# Shaping a nanobody against a bacterial HNH endonuclease

The target, a bacterial HNH endonuclease or possibly one domain of it: MSNEVDAKTARERAKAIAEQRRAERRNRKRKCVVCGVEESDKTPLTAHPEGIGPACKDEVTCLARKAASGR

The starting nanobody: EVQLVESGGGLVQAGGSLRLSCAASGFTISGNSFGWYRQAPGKQRVVVASINSDDTTHYPDSVKGRFTISRDNAKNTVYLQMNSLKPEDTAVYYCAKVRFTANGFKSHWGQGTQVTVSS

Predicted complex (target, then binder):
């Protein structure tokens, strides 16, 4: 009886850790494939027109940022 | 042939207003991204306004609340409304069309229009 409860508690803890790690991966912010900026309210991302990943909605500021980095 | 022609620059007193126009020909401006840039003597060319393909706009803090970018698809023209002008806004102003490509970006530039703000 108590060994069964202990084993069940260990399984529930393992599942909670796995769920936390999945949530941390979901919360990882995307980055623009052009300039590398992290997605935020000030730097929203959308699909790149050529389909190569997320890219800045503001193409103008994105390219100004990229030019400043020496690219 | 794609062309952008800026106009509306000139001399204005500090505190005044100007509206710049960027007339496009050879393509339709709807669905395209545009920026207004400025370059003062001895300084780098910098972005002062941008408008995305979905009409979302962005401004640096130095002009936010004073400058407004817009487009009129019927006239095929992009505008920059500049209010509360300061001497430090004195520069050549450029309009540019920008889009992403697989290997980077493409841009087309106008010739620029001079804005001079006297104190």
């Amino acid at each position: 009886m108590s060994n069964e409860v202990d084993a069940k508690t260990a399984r529930e803890r393992a599942k909670a850790i796995a769920e936390q790690r999945r949530a941390e991966r979901r919360n990882r912010k995307r980055k623009c494939v052009v300039c590398g900026v992290e997605e935020s309210d000030k730097t929203p991302l959308t699909a790149h027109p050529e389909g190569i990943g997320p890219a800045c909605k503001d193409e103008v500021t994105c390219l100004a940022r990229k030019a400043a980095s020496g690219r | 042939e794609v062309q952008l022609v800026e106009s509306g620059g000139g001399l204005v007193q500090a505190g005044g207003s100007l509206r710049l126009s960027c007339a496009a020909s050879g393509f339709t401006i709807s669905g395209n991204s545009f920026g207004w840039y400025r370059q003062a003597p001895g300084k780098q060319r910098v972005v002062v306004a941008s408008i995305n393909s979905d009409d979302t706009t962005h401004y640096p803090d130095s002009v936010k609340g004073r400058f407004t970018i817009s487009r009129d698809n019927a006239k095929n023209t992009v505008y920059l409304q500049m209010n509360s002008l300061k001497p430090e806004d004195t520069a050549v102003y450029y309009c540019a069309k920008v889009r992403f490509t697989a290997n980077g970006f493409k841009s087309h530039w106008g010739q620029g229009t001079q804005v001079t703000v006297s104190s």

Let us begin with the site, numbering each chain sequentially rather than by an antibody scheme. A target helix presented Glu59, Val60 and Leu63 to the nanobody's CDR1, framework and CDR3. Just before it, the target's Lys57 and Asp58 faced CDR2, while a loop carrying His48, Pro49 and Glu50 met CDR3. The binder's Phe100 lay against both that loop and the helix.

All the structures and binding effects here were computed, and only experiments could confirm them. Each step mutated the best design so far, which we will call the current lead.

## The binding loops and the target helix

The first step combined Gly35Ile + His58Ser + Ala102His + Phe105Trp. Gly35 had grazed the target's Val60, His58 had hydrogen-bonded to Asp58, and Ala102 and Phe105 had rested against Glu50 and Leu63, respectively. Predicted affinity fell. The variant could not be placed reliably on the target, and no single mutation could be blamed.

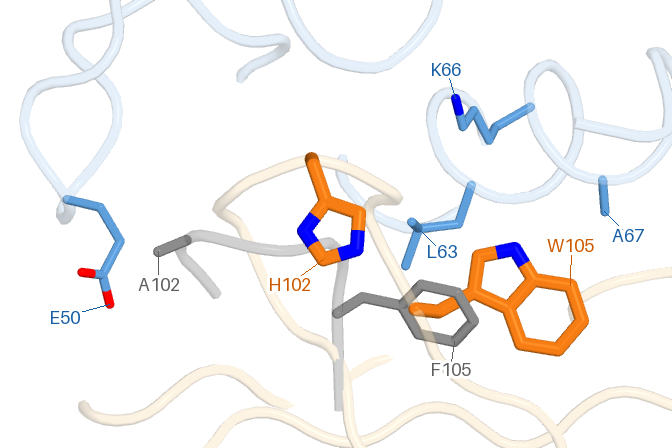
Phe105Trp and Ala102His, with old side chains in gray, new ones in orange, and the target's Glu50, Leu63 and Lys66 in blue. Dashes in these pictures mark polar contacts in a single prediction; only those that persist from model to model count as bonds in the text.

Again from the starting design came Phe34Leu + Ser50Gln + Asn52Thr + Val98Thr. Phe34 had brushed the target's Val60, Ser50 and Asn52 had hydrogen-bonded to its Asp58 and Lys57 backbone, and Val98 had touched its Val60 and Leu63. The predicted effect was negative. With no dependable binding geometry, the cause remained open.

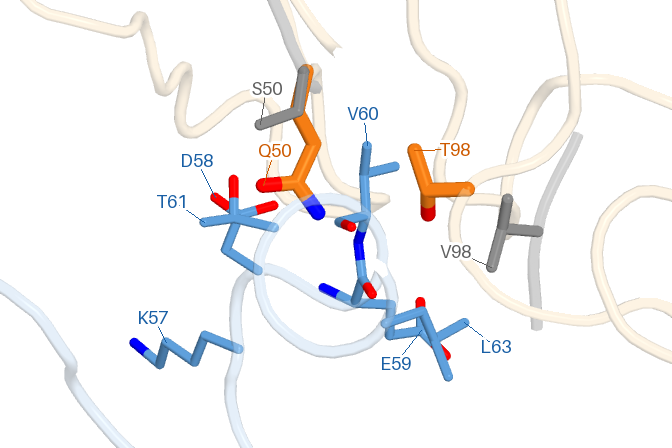
Ser50Gln and Val98Thr, laid onto the earlier design's pose, near target residues Asp58, Val60 and Leu63.

Step three paired Phe34Met + Ala102Arg, replacing the light contact with the target's Val60 and the alanine beside its Glu50. Predicted affinity rose, and this became the current lead. Met34 still only grazed Val60, but Arg102 lay along Glu50 and formed a salt bridge with it. Elsewhere, the binder's Tyr37 gained a hydrogen bond to the Val60 backbone. The new charge pair was the likeliest explanation, although it was never tested alone.

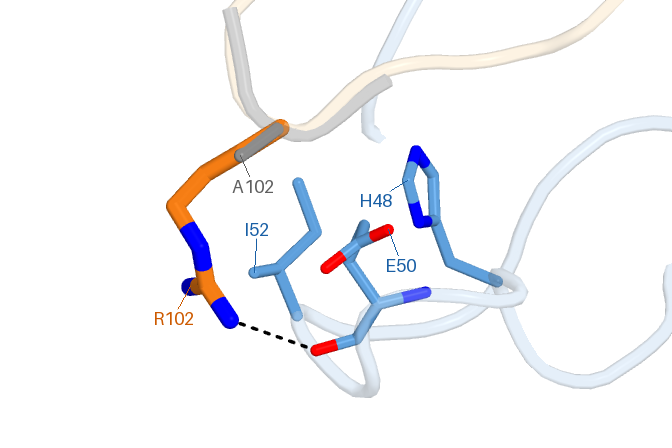
Ala102Arg beside the target's His48, Glu50 and Ile52.

Next, Phe105Leu replaced a ring that by now touched the target's Val34, Cys62, Leu63 and Lys66. The predicted effect was positive, and the mutation was kept. Leucine held on to Val34, Cys62 and Leu63, and the binder's framework residue Trp109 now reached Leu63 too. A smaller aliphatic side chain may have let this hydrophobic patch settle more comfortably.

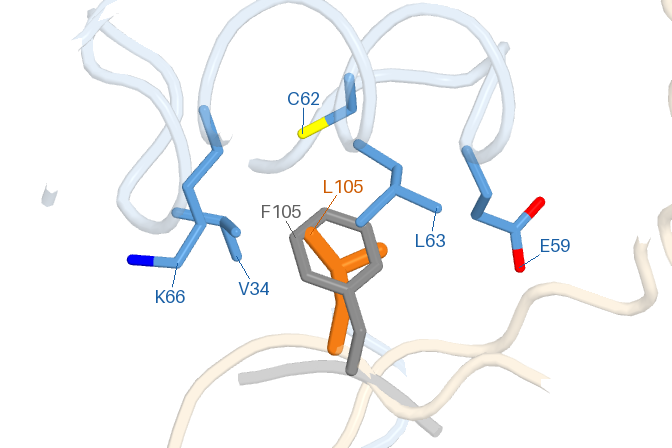
Phe105Leu among target residues Val34, Cys62, Leu63 and Lys66.

## Around Lys57 and Asp58 of the target, and the periphery

In CDR2, His58Asn changed a residue that leaned on the target's Asp58. Predicted affinity rose, so the asparagine was carried forward. Yet it scarcely reached Asp58, and the binder's Asn52 lost its hydrogen bond to the Lys57 backbone. The contacts did not explain this gain.

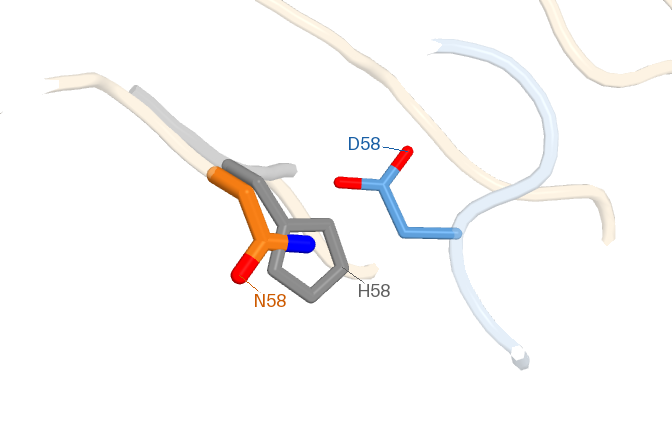
His58Asn next to the target's Asp58.

Step six brought Asn52Asp + Thr56Asp + Thr101Ile + Lys106Glu. Asn52 had only skimmed the target's Lys57 and Asp58, Thr101 had made a backbone hydrogen bond to its His48, and Thr56 and Lys106 had lacked steady partners. The predicted effect was positive, and all four entered the current lead. Asp52 and Asp56 formed salt bridges with Lys57, and the binder's Asp54 regained its own. Ile101 kept the backbone bond, while Glu106 found no lasting contact. An acidic cluster around the lysine plausibly helped, but this step could not apportion the credit.

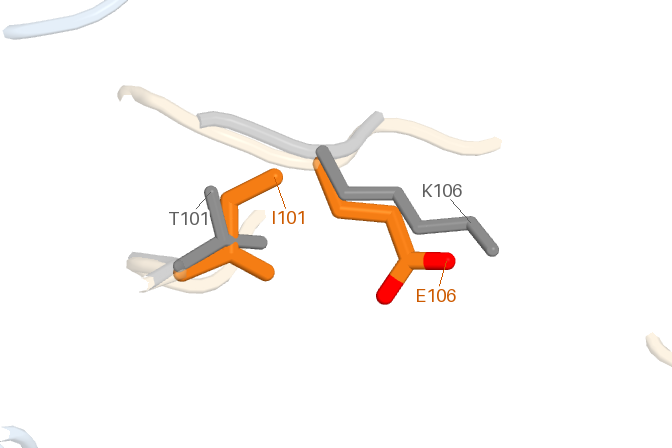
Thr101Ile and Lys106Glu, with no target residue close enough to be drawn.

Over in CDR1, Ile29Phe altered a residue with no stable target contact. Predicted affinity fell, and isoleucine stayed. The phenylalanine found no partner either, while the binder's Arg102 lost its packing against Glu50. The larger ring may have acted indirectly, by changing how the loops sat.

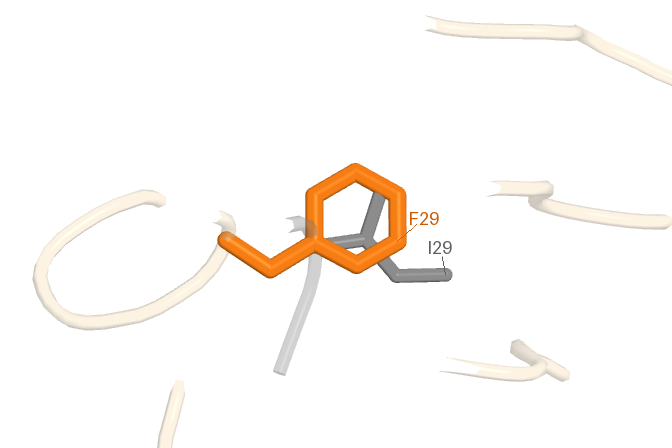
Ile29Phe, with no target residue near enough to show.

Asp52Ile + Asn58Arg then replaced a salt bridge to the target's Lys57 and a contact with its Asp58. The predicted effect was roughly neutral, leaving the current lead in place. Both new residues rested on Asp58, and Arg58 also reached the target's Pro44, but the binder's Asp54 and Asp56 lost their salt bridges as well. New packing perhaps made up for the lost charge pairing.

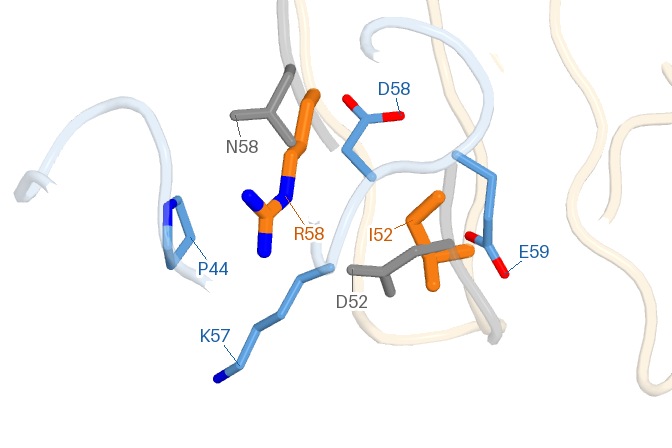
Asn58Arg and Asp52Ile with target residues Pro44, Lys57 and Asp58.

## CDR3 and its neighbors

Step nine was Ile101Thr + Leu105Val. Ile101 had bonded through its backbone to the target's His48, and Leu105 had touched Val34, Leu63 and Lys66. Predicted affinity held about level, and neither mutation was adopted. Thr101 preserved the bond, as one might expect of a main-chain interaction, while Val105 retained only Leu63. Both positions seemed to allow some latitude, unless opposing effects had cancelled.

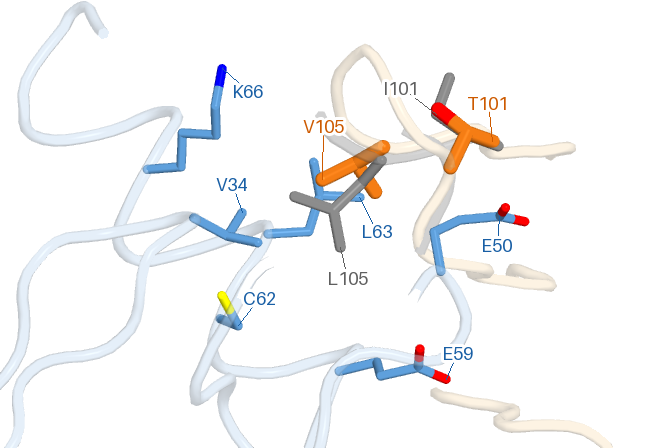
Leu105Val and Ile101Thr with the target's Val34, Glu50, Leu63 and Lys66.

Arg99Tyr changed a residue that made only glancing contact with the target's Glu59. Predicted affinity fell sharply. Tyrosine touched Glu59 just as lightly, but the binder's Val47, Asn58 and Trp109 lost their contacts with Thr61, Asp58 and Leu63, respectively. Such scattered losses suggested that arginine supported the loop's shape, or offered a useful positive charge near Glu59.

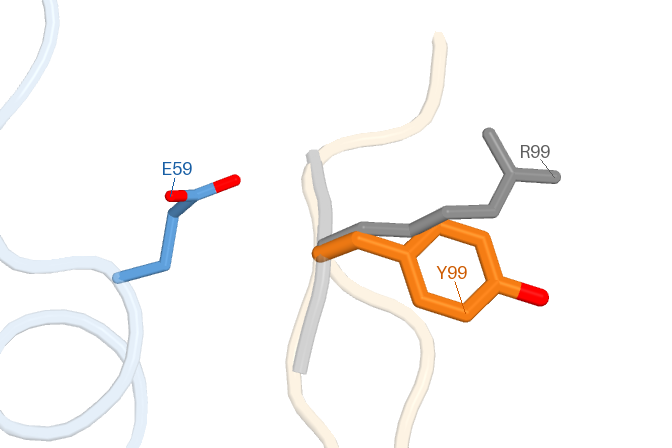
Arg99Tyr near the target's Glu59.

Then came Ser33His + Gly35Ile + Ile101Ser + Arg102Leu. Ser33 had hydrogen-bonded to the target's Glu59, Gly35 had sat by Val60, Ile101 had made its backbone bond to His48, and Arg102 had paired with Glu50. The predicted effect was strongly negative, and no trustworthy model of the complex emerged. Crowding at the helix and removal of the salt bridge were both possible causes.

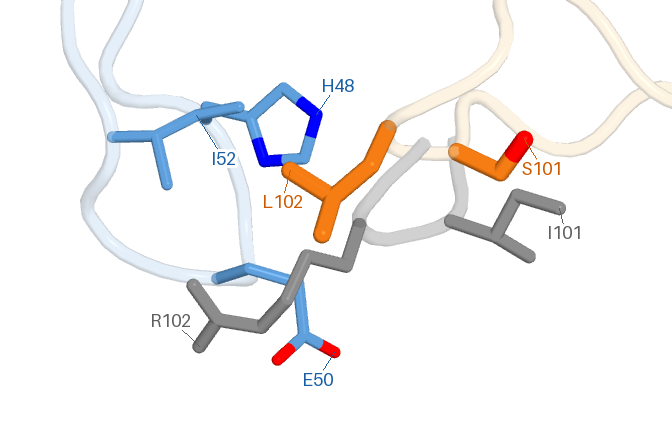
Arg102Leu and Ile101Ser, superimposed on the earlier design's pose, with target residues His48, Glu50 and Ile52.

## Along the target from Lys57 to Leu63

Asp56Thr restored the original residue at a position that had been salt-bridged to the target's Lys57. Predicted affinity was essentially unchanged, and the current lead kept its aspartate. Threonine hydrogen-bonded to Lys57 instead. With the binder's Asp52 and Asp54 still present, a neutral partner here apparently sufficed.

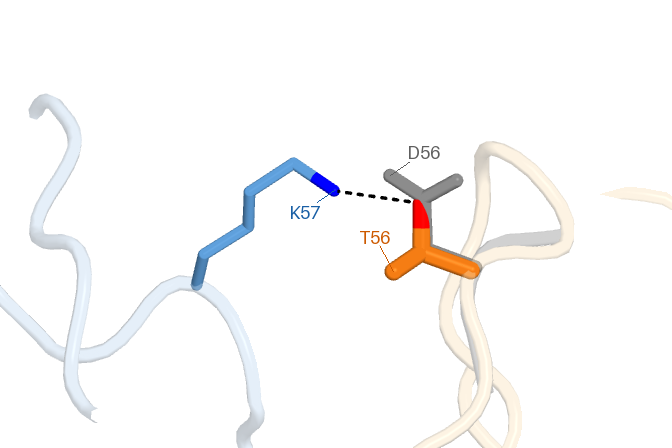
Asp56Thr beside the target's Lys57.

Gly35Leu put a side chain where glycine had just brushed the target's Val60. There was a large fall in predicted affinity, and the nanobody had no well-defined position on the target. Val60 probably needed the room that glycine left. That reading also fitted both earlier variants carrying Gly35Ile, though they had other mutations too.

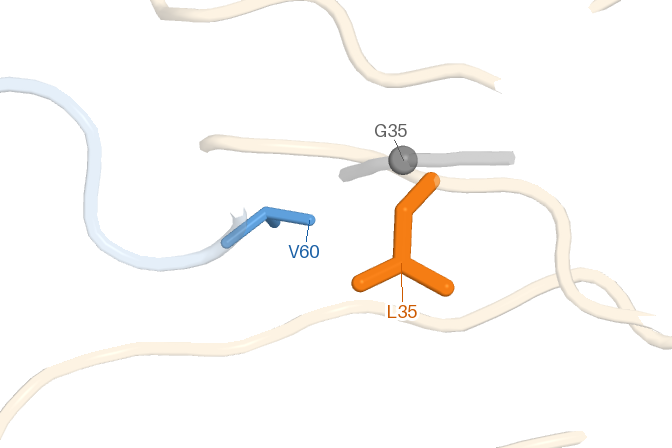
Gly35Leu next to the target's Val60.

With Arg99Ser, we returned to the arginine at the fringe of the target's Glu59. The predicted effect was strongly negative. Serine likewise hardly touched Glu59, the binder's Val47 and Asn58 lost contact with Thr61 and Asp58, and Phe100 lost its backbone hydrogen bond to Glu59. Since a small residue and a large aromatic one had both fared badly, arginine's charge or structural role seemed to matter more than size alone.

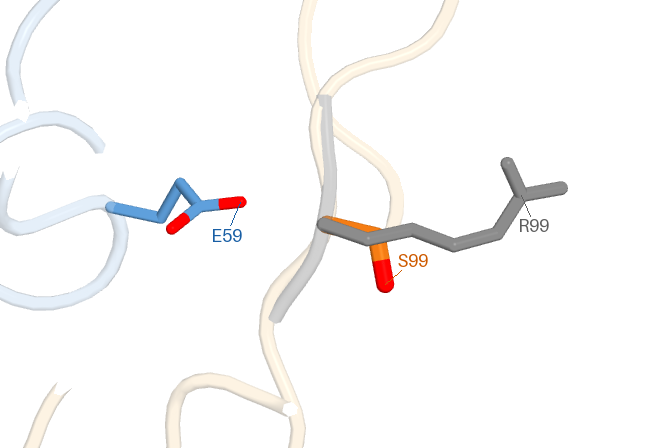
Arg99Ser with target residue Glu59.

Asp56Asn exchanged a carboxylate paired with the target's Lys57 for a similarly sized amide. Predicted affinity fell steeply. Asn56 made no steady contact, and the framework loosened: Tyr37 lost its bond to the target's Val60 backbone, and Val47 left Thr61 and Ala64. New contacts elsewhere, including with Glu59, did not compensate. Charge alone could not explain this, because neutral threonine had been tolerated. The difference may have been that threonine still engaged Lys57.

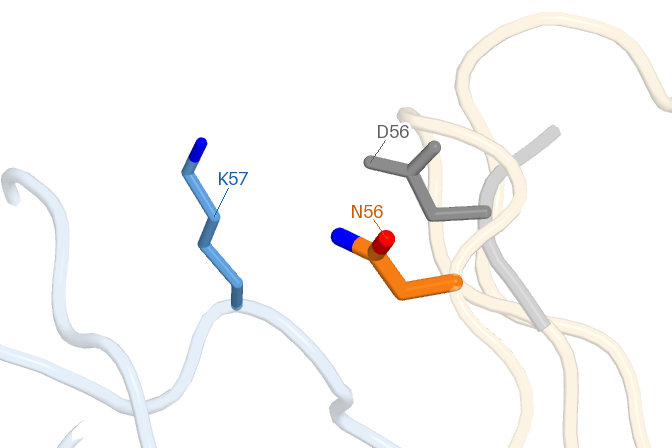
Asp56Asn near the target's Lys57.

Val98Met lengthened a side chain nestled against the target's Glu59, Val60 and Leu63. The predicted effect was large and negative, with no reliable bound arrangement to inspect. Compact, branched valine presumably fitted a space against the helix that methionine could not.

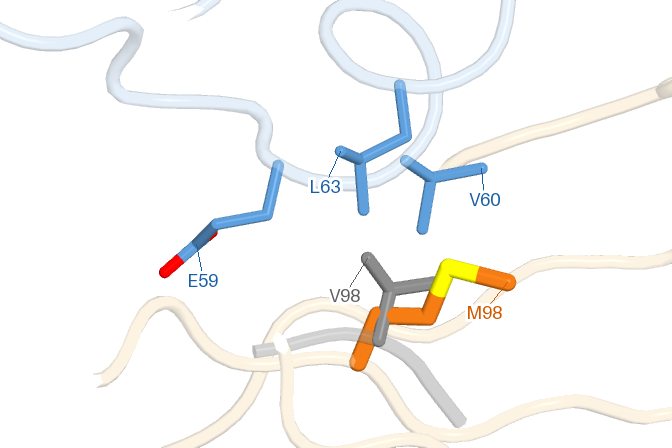
Val98Met among the target's Glu59, Val60 and Leu63.

Ser33Lys replaced a serine that both touched and hydrogen-bonded to the target's Glu59. Predicted affinity fell a long way, and the complex could not be modelled with confidence. Lysine can pair with glutamate, but where a short serine already reached Glu59, there was probably too little room for it.

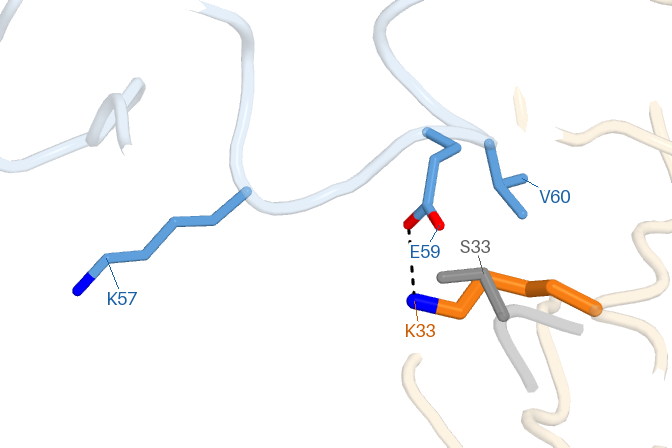
Ser33Lys with target residues Lys57, Glu59 and Val60.

## The interface as a whole

The best design was the one from step six, carrying Phe34Met + Asn52Asp + Thr56Asp + His58Asn + Thr101Ile + Ala102Arg + Phe105Leu + Lys106Glu. Its predicted affinity had risen far above that of the start, and its interface was modelled with moderate confidence.

The final sequence: EVQLVESGGGLVQAGGSLRLSCAASGFTISGNSMGWYRQAPGKQRVVVASIDSDDDTNYPDSVKGRFTISRDNAKNTVYLQMNSLKPEDTAVYYCAKVRFIRNGLESHWGQGTQVTVSS

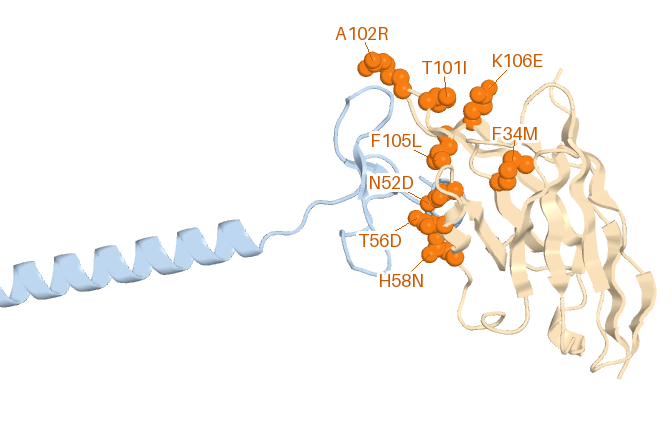
The final complex, with the target in pale blue, the binder in pale orange, and side chains that differ from the start as orange spheres.

So what did this target want? At its helix, the predictions favored compact binder residues: Ser33 bonding to Glu59, Gly35 leaving room for Val60, and Val98 fitting against Val60 and Leu63. Around them, the binder's Tyr37, Val47, Phe100 and Trp109 supplied hydrophobic contact, though none was mutated, and Ser50 bonded to the target's Asp58. At binder position 105, leucine was favored over phenylalanine.

On the flanks, the predictions favored designs with complementary charges: Arg102 opposite the target's Glu50, and aspartates at 52, 54 and 56 around its Lys57. That cluster allowed alternatives, namely threonine at 56, or Ile52 together with Arg58. Position 101 made its contact through the backbone.

The predictions argued against bulk at binder positions 33, 35 and 98, phenylalanine at 29, and asparagine at 56. They also favored keeping Arg99, which, like Gly35, hardly touched the target and yet was costly to replace.